A phenylalanine on a loop anchors this binding site, with nanobody side chains gathered around its ring. It belongs to the target, a bacterial type II toxin-antitoxin system toxin of the RelE/ParE family. The structures and binding effects described here, however plausible, are computed rather than measured.

The target sequence: MARRIIWSKNALRDKVWILDYWFKKIGTKTYSRKLNKELKLAIQNLKHFPQMGRLLENTEIRFLVVDYYQIFYNFSDTEIRILHLWDSRRNPEDLIIEN

The starting nanobody (VHH): EVQLVESGGGVVQPGRSLRLSCAASGFTISDDSMHWVRQAPGKGLEWIGNIYDDGGIEYNPSLKSLVTISRDDSTNTLYLQMNSLRAEDTAIYYCARVNFGPREYGRVYWGKGTLVTVSS

Here is the predicted structure of the unmutated complex.
Amino acid sequence: MARRIIWSKNALRDKVWILDYWFKKIGTKTYSRKLNKELKLAIQNLKHFPQMGRLLENTEIRFLVVDYYQIFYNFSDTEIRILHLWDSRRNPEDLIIEN
Amino acid sequence: EVQLVESGGGVVQPGRSLRLSCAASGFTISDDSMHWVRQAPGKGLEWIGNIYDDGGIEYNPSLKSLVTISRDDSTNTLYLQMNSLRAEDTAIYYCARVNFGPREYGRVYWGKGTLVTVSS
Repeated sequence: MARRIIWSKNALRDKVWILDYWFKKIGTKTYSRKLNKELKLAIQNLKHFPQMGRLLENTEIRFLVVDYYQIFYNFSDTEIRILHLWDSRRNPEDLIIEN
Repeated sequence: EVQLVESGGGVVQPGRSLRLSCAASGFTISDDSMHWVRQAPGKGLEWIGNIYDDGGIEYNPSLKSLVTISRDDSTNTLYLQMNSLRAEDTAIYYCARVNFGPREYGRVYWGKGTLVTVSS
């Protein structure tokens, strides 16, 4: 069963912010392009194997890790919804995932 | 080189039990999430369950009364115990490794699979 990848507004904002941060920090887009490609590849695996991500206890939310970034998502029979991107080295108490 | 080799498949009668093994090499199975997945003839993949690096186990709710996942860290081997087998349990059974470490992508490594045929 092929599922659609749906990015929430929050997750899109997170991605834009992260990629822009690295462009400004380094001065070129080389790392930002690499990270974006790696995010896309990791997320494509979810279309056929959505249980591959680690389940957050007592929720329906799972996450993958790409580099130091956590990709939070949930899924149904028809969709994979990308909920949030988070730097795993930040204080987890600052993380707010709406679901 | 990462390798996953499943074994223990074969022909079994309905109602019987079977234990499958997945021998892992090239990594330590207690460092990652290890999964069992099956594919019946002409069907898509059906996730059975996984064991996390910390030993936590998650099962497909529709199968949890019939299966038990375990691993033996000393032999680097993942197991699937299946009980009360039915004809609909006929499938190729795969183990899969999902790496969750920092600087590791959500890369998935699949075994070659082992065939289980439940036949009366």

Numbering runs sequentially along each chain, without an antibody scheme. The target's phenylalanine is Phe49, met by the binder's His35, Val37, Val98, Val108 and Trp110. The binder's CDR2 loop faces target Arg54, Leu55 and Arg62, while CDR3 reaches target Asn45, Met52, Val66 and Tyr68. Each candidate is built on the running best and compared with it, and its swaps carry forward only if it wins.

What happens when the binder's Glu58 goes to Arg and Val108 to Leu?

Prediction: The pair is predicted to weaken binding greatly. Glu58, in CDR2, lies against target Leu55 and forms a salt bridge with target Arg62, while Val108, in CDR3, touches target Phe49 and Met52. The candidate cannot be placed reliably. Repulsion between arginines is a plausible cause, though either swap could contribute.

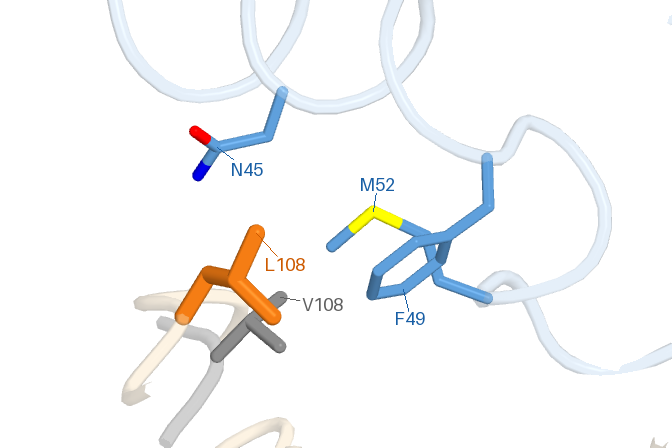
Val108 to Leu, with the old side chain in gray, the new one in orange, and target Asn45, Phe49 and Met52 in blue. Throughout, dashed lines are the polar contacts of just the one model drawn; some don't hold up in repeat predictions, and the text doesn't count them.

How does Glu58 to Met fare alone?

Prediction: It underperforms badly in silico. Methionine could in principle still rest against target Leu55, but it has no charge to offer target Arg62. No dependable complex emerges, so the importance of that salt bridge is an inference.

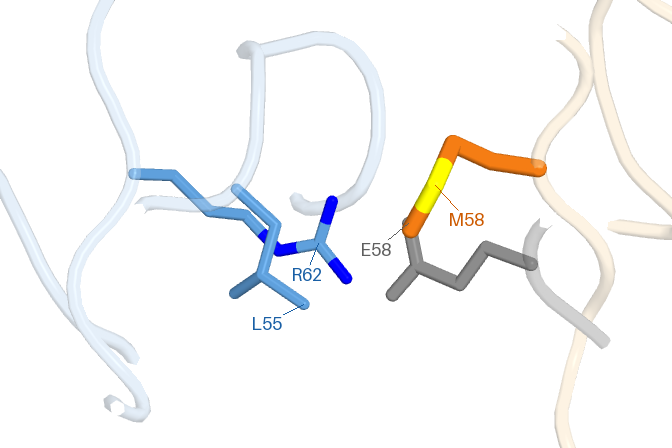
Glu58 to Met, beside target Leu55 and Arg62.

What does Phe100 to Gln do in CDR3?

Prediction: This candidate is predicted to bind better and becomes the running best. The phenylalanine ring rests on target Arg54, whereas the smaller, polar glutamine only grazes it. That reduced contact does not explain the gain.

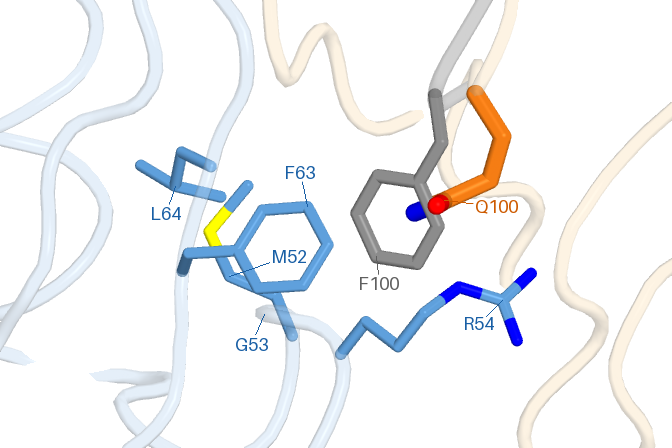
Phe100 to Gln, near target Met52, Gly53 and Arg54.

What about Tyr52 to His in CDR2?

Prediction: Modelled binding weakens sharply. The binder's tyrosine lies along target Arg54 and hydrogen bonds to the backbone of target Leu55. Histidine is shorter and may be unable to do both jobs, although there is no trustworthy bound structure in which to check.

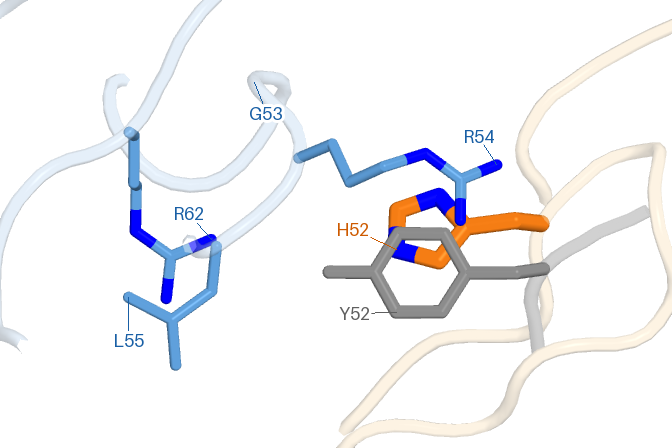
Tyr52 to His, with target Gly53, Arg54, Leu55 and Arg62.

How does the design respond to Ala96 to Trp, at the base of CDR3?

Prediction: It is predicted to bind far worse. The alanine just brushes target Phe49, which already has binder side chains around it. Tryptophan probably overcrowds that space, but the candidate's position on the target is uncertain.

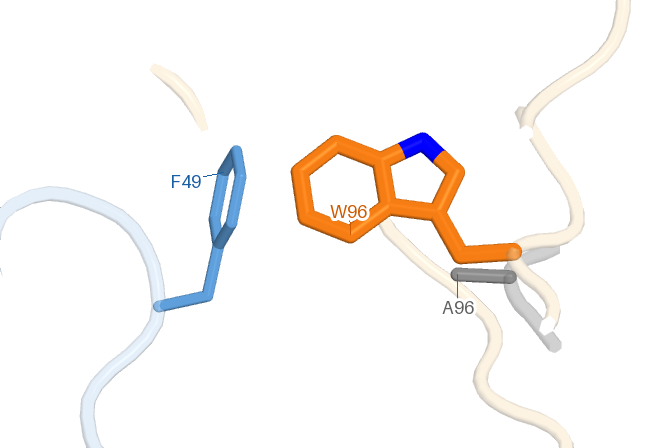
Ala96 to Trp, next to target Phe49.

What follows from Gln100 to Phe together with Tyr105 to Ala?

Prediction: The combination outperforms the running best in silico and replaces it. The restored Phe100 lies against target Gly53 and Arg54, where glutamine only skimmed the arginine. Further along CDR3, Tyr105 lightly touches target Val65, Val66 and Asp67, and alanine is similarly light against target Glu38, Ala42, Val65 and Val66.

Elsewhere, binder Gly106 gains a backbone-to-backbone hydrogen bond with target Val65. Binder His35 and Pro102 pick up packing against target Met52 and Asp67 respectively, while binder Val98 leaves target Phe49. Because this candidate differs from the start only at position 105, its advantage over the start belongs to alanine. Removing the ring may let the loop settle closer.

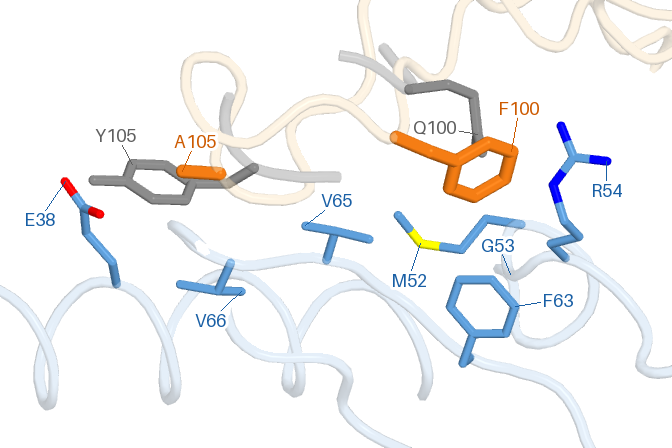
Tyr105 to Ala and Gln100 to Phe, with target Glu38, Gly53, Arg54, Val65 and Val66.

Where do Tyr52 to Trp and Gly106 to Leu take the design?

Prediction: Together they are predicted to weaken binding severely. Tryptophan covers target Gly53 and Arg54 but lacks tyrosine's hydrogen bond to target Leu55. Leucine reaches target Met52 and Leu64, yet glycine's backbone hydrogen bonds to target Asn45 and Val65 disappear. Binder Phe100 also loses its packing. Added bulk seems a poor trade for these bonds, though the swaps cannot be judged separately.

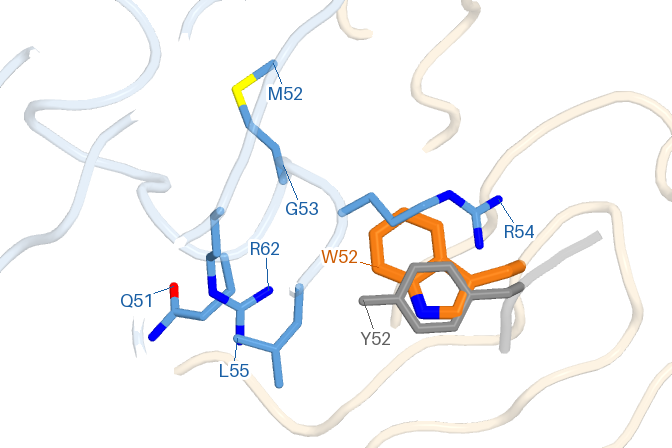
Tyr52 to Trp, among target Gly53, Arg54, Leu55 and Arg62.

What is the effect of Val98 to Leu plus Val108 to Ser, both in CDR3?

Prediction: The candidate underperforms by a wide margin in silico. Both valines touch target Met52, and Val108 also meets target Phe49. Leucine needs more room, while serine brings a hydroxyl to a greasy patch. Either might disturb the fit, and no convincing bound arrangement is available to settle it.

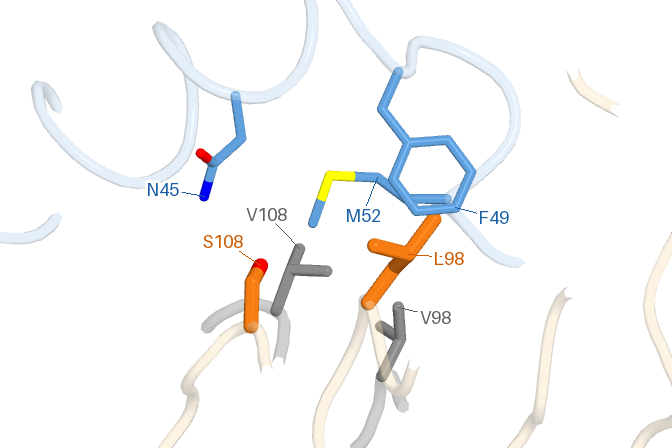
Val98 to Leu and Val108 to Ser, overlaid on the earlier design's pose, with target Asn45, Phe49 and Met52.

How do Glu58 to Tyr and Val108 to Leu behave together?

Prediction: This pair is predicted to bind much worse. Tyrosine keeps the contact with target Leu55 but gives up the salt bridge to target Arg62. Leucine retains target Phe49 and Met52 and adds Asn45. Binder Trp47 also reaches target Phe49, but binder Pro102 loses its packing and Gly106 its bond to target Asn45. Every candidate lacking Glu58 does poorly, which points to its charge without clearing Leu108.

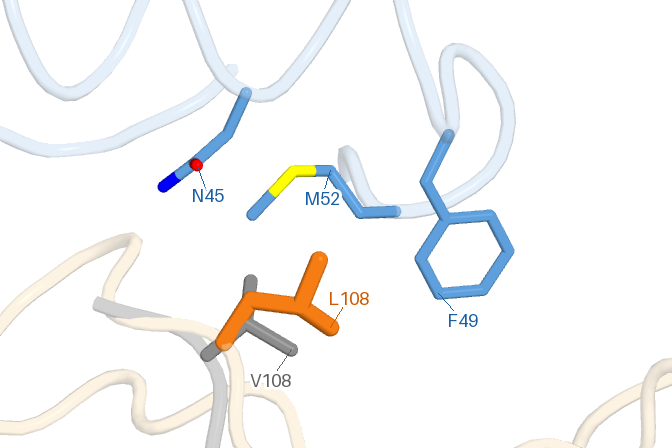
Val108 to Leu, facing target Asn45, Phe49 and Met52.

What comes of Ile57 to Thr in CDR2?

Prediction: The swap is predicted to weaken binding. Neither residue makes lasting contact with the target, and binder Val98 regains target Phe49, so the contacts leave this loss unexplained. Isoleucine may help support the shape of CDR2.

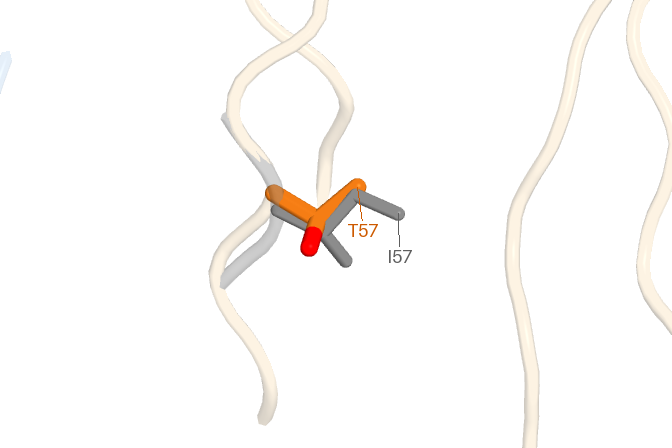
Ile57 to Thr, with no target residue close enough to draw.

How does Pro102 to Val play out in CDR3?

Prediction: It underperforms in silico. Valine sits against target Asp67 and Tyr68, as proline does, but the backbone-to-backbone hydrogen bond with Asp67 is gone. Proline's ring restricts the main chain and may hold the loop in the shape that bond needs.

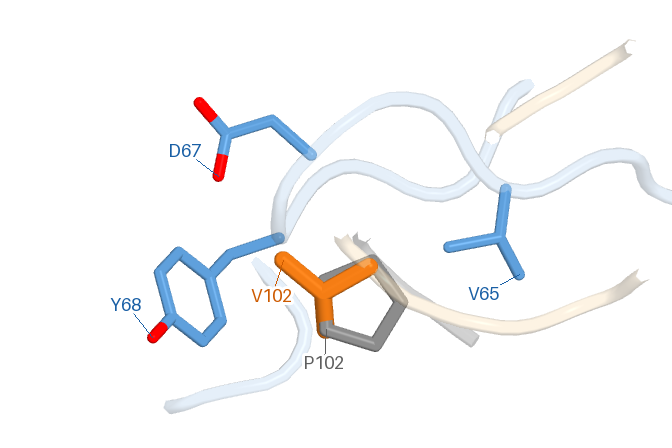
Pro102 to Val, beside target Val65, Asp67 and Tyr68.

What if Pro102 goes to His and Ala105 to Tyr?

Prediction: The candidate is predicted to bind worse. Histidine keeps target Tyr68 but loses both the packing and the backbone bond at target Asp67. Tyrosine presses on target Val66 and Asp67, replacing alanine's faint contacts. The result fits earlier signs favoring proline at 102 and disfavoring tyrosine at 105, without showing which matters more.

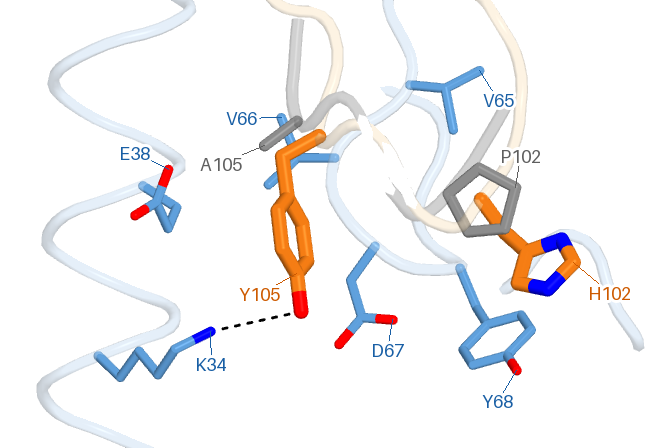
Ala105 to Tyr and Pro102 to His, with target Glu38, Val66, Asp67 and Tyr68.

What does Ala105 to Phe do by itself?

Prediction: Computed binding weakens. Phenylalanine makes fuller contact with target Val65 and Val66 than alanine does, so the contacts alone do not explain the loss. With tyrosine also behind alanine, a rigid aromatic ring appears awkward here.

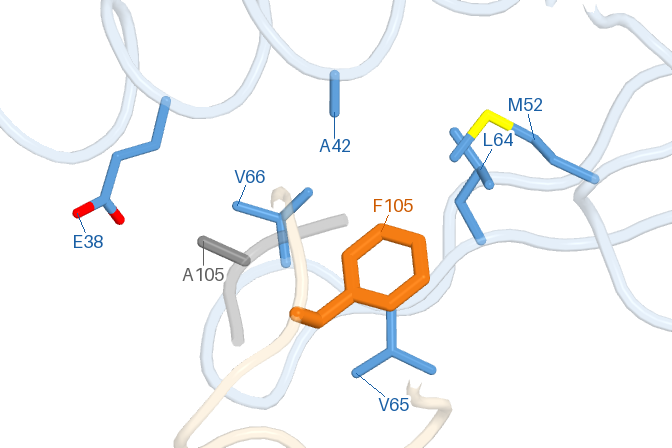
Ala105 to Phe, near target Glu38, Ala42, Val65 and Val66.

How does Phe100 to Leu compare?

Prediction: Leucine underperforms the running best in silico. It stays against target Arg54 but loses target Gly53, which a flat ring may cover better. Coverage cannot be the whole story, since glutamine beats phenylalanine with less contact when the binder carries Tyr105.

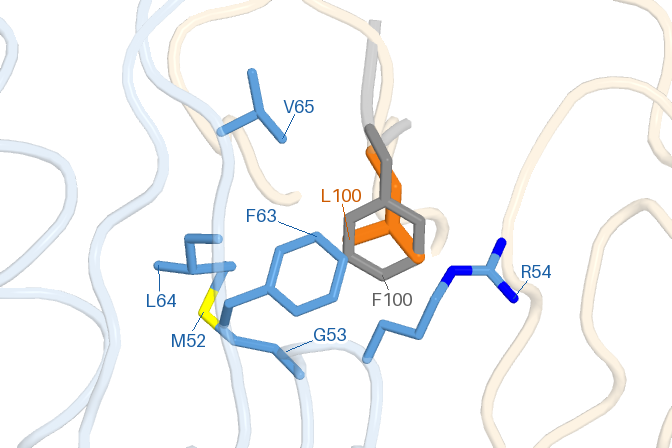
Phe100 to Leu, with target Met52, Gly53 and Arg54.

What happens with Ala105 to Met?

Prediction: The swap is predicted to strengthen binding, and this candidate becomes the running best. Where alanine only grazes the surface, methionine settles against target Glu38, Val66 and Asp67. Its flexible, unbranched chain can plausibly follow this surface in a way that the aromatic rings cannot.

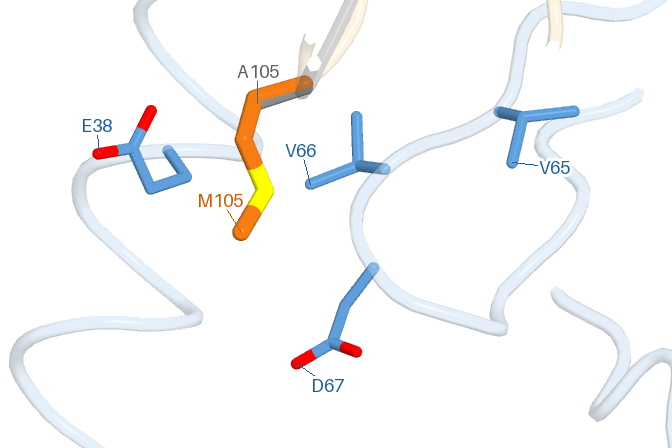
Ala105 to Met, among target Glu38, Val65, Val66 and Asp67.

What results from Asp53 to Leu with Gly106 to Arg?

Prediction: The pair is predicted to bind far worse. Binder Asp53, in CDR2, forms a salt bridge with target Arg54, whereas leucine finds no stable partner. Arginine at 106 reaches target Ala42, Met52 and Leu64, but glycine's backbone bonds to target Asn45 and Val65 vanish, as they do with leucine there. Binder His35, Pro102 and Met105 also lose some packing. Both the missing charge and a displaced CDR3 could contribute.

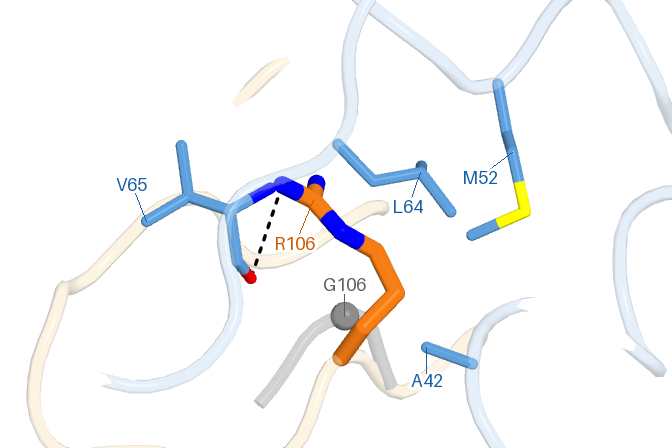
Gly106 to Arg, with target Ala42, Met52, Leu64 and Val65.

How does the design fare with His35 to Ala and Met105 to Phe?

Prediction: It underperforms heavily in silico. In CDR1, alanine keeps histidine's contact with target Phe49 but not with target Met52. Phenylalanine retains methionine's partners and adds target Lys34. Binder Trp47 gains target Phe49, and binder Asn50 bonds to the backbone of target Gln51. However, the hydrogen bonds to target Leu55 and Asp67 are lost, and binder Val108 leaves target Phe49. Such scattered changes suggest a shifted interface, which cannot be pinned on either swap.

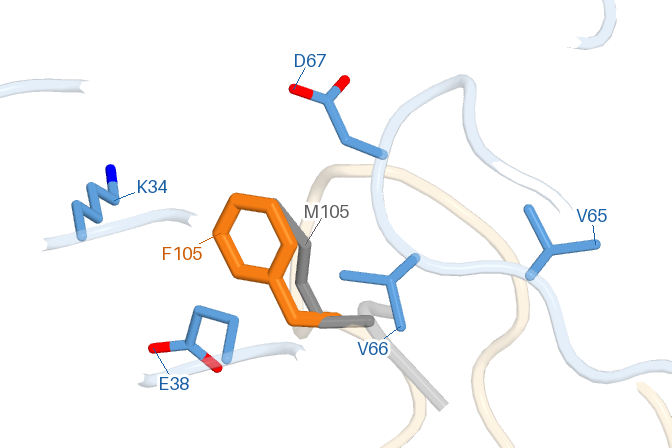
Met105 to Phe, beside target Lys34, Glu38, Val66 and Asp67.

The best design overall is the Ala105 to Met candidate. It differs from the start only by Tyr105 to Met, yet is predicted to bind far better. Its confidently modelled interface also includes a salt bridge between binder Arg107 and target Glu38.

Its sequence: EVQLVESGGGVVQPGRSLRLSCAASGFTISDDSMHWVRQAPGKGLEWIGNIYDDGGIEYNPSLKSLVTISRDDSTNTLYLQMNSLRAEDTAIYYCARVNFGPREMGRVYWGKGTLVTVSS

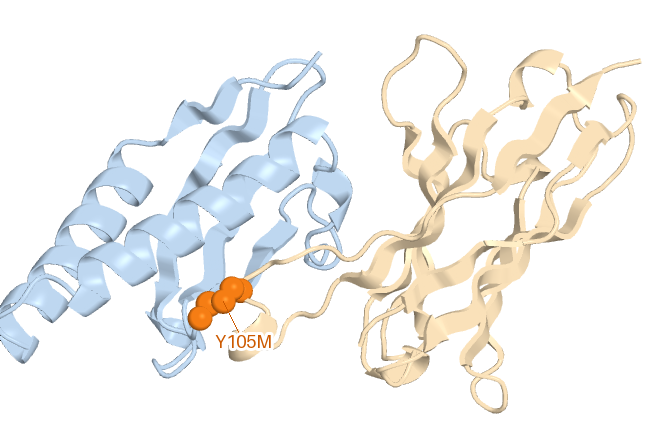
The whole final complex, with the target in pale blue, the binder in pale orange and the Tyr105 to Met swap as orange spheres.

For this target, the predictions favor a snug, largely hydrophobic cradle around its Phe49 and Met52, built from binder His35, Val37, Ala96, Val98, Val108 and Trp110. In CDR2, they favor acidic side chains at 53 and 58 opposite target Arg54 and Arg62, and a tyrosine at 52 that both packs and hydrogen bonds. Isoleucine is preferred to threonine at 57, despite making no steady contact.

In CDR3, the predictions favor Pro102 and Gly106, whose backbones bond to the target, and a flexible methionine at 105. Position 100 is less settled, with phenylalanine ahead of leucine in one setting and behind glutamine in another. They argue against aromatic rings at 105, bulk at 96 or 106, removing the CDR2 acids, and accepting extra packing at the cost of backbone hydrogen bonds.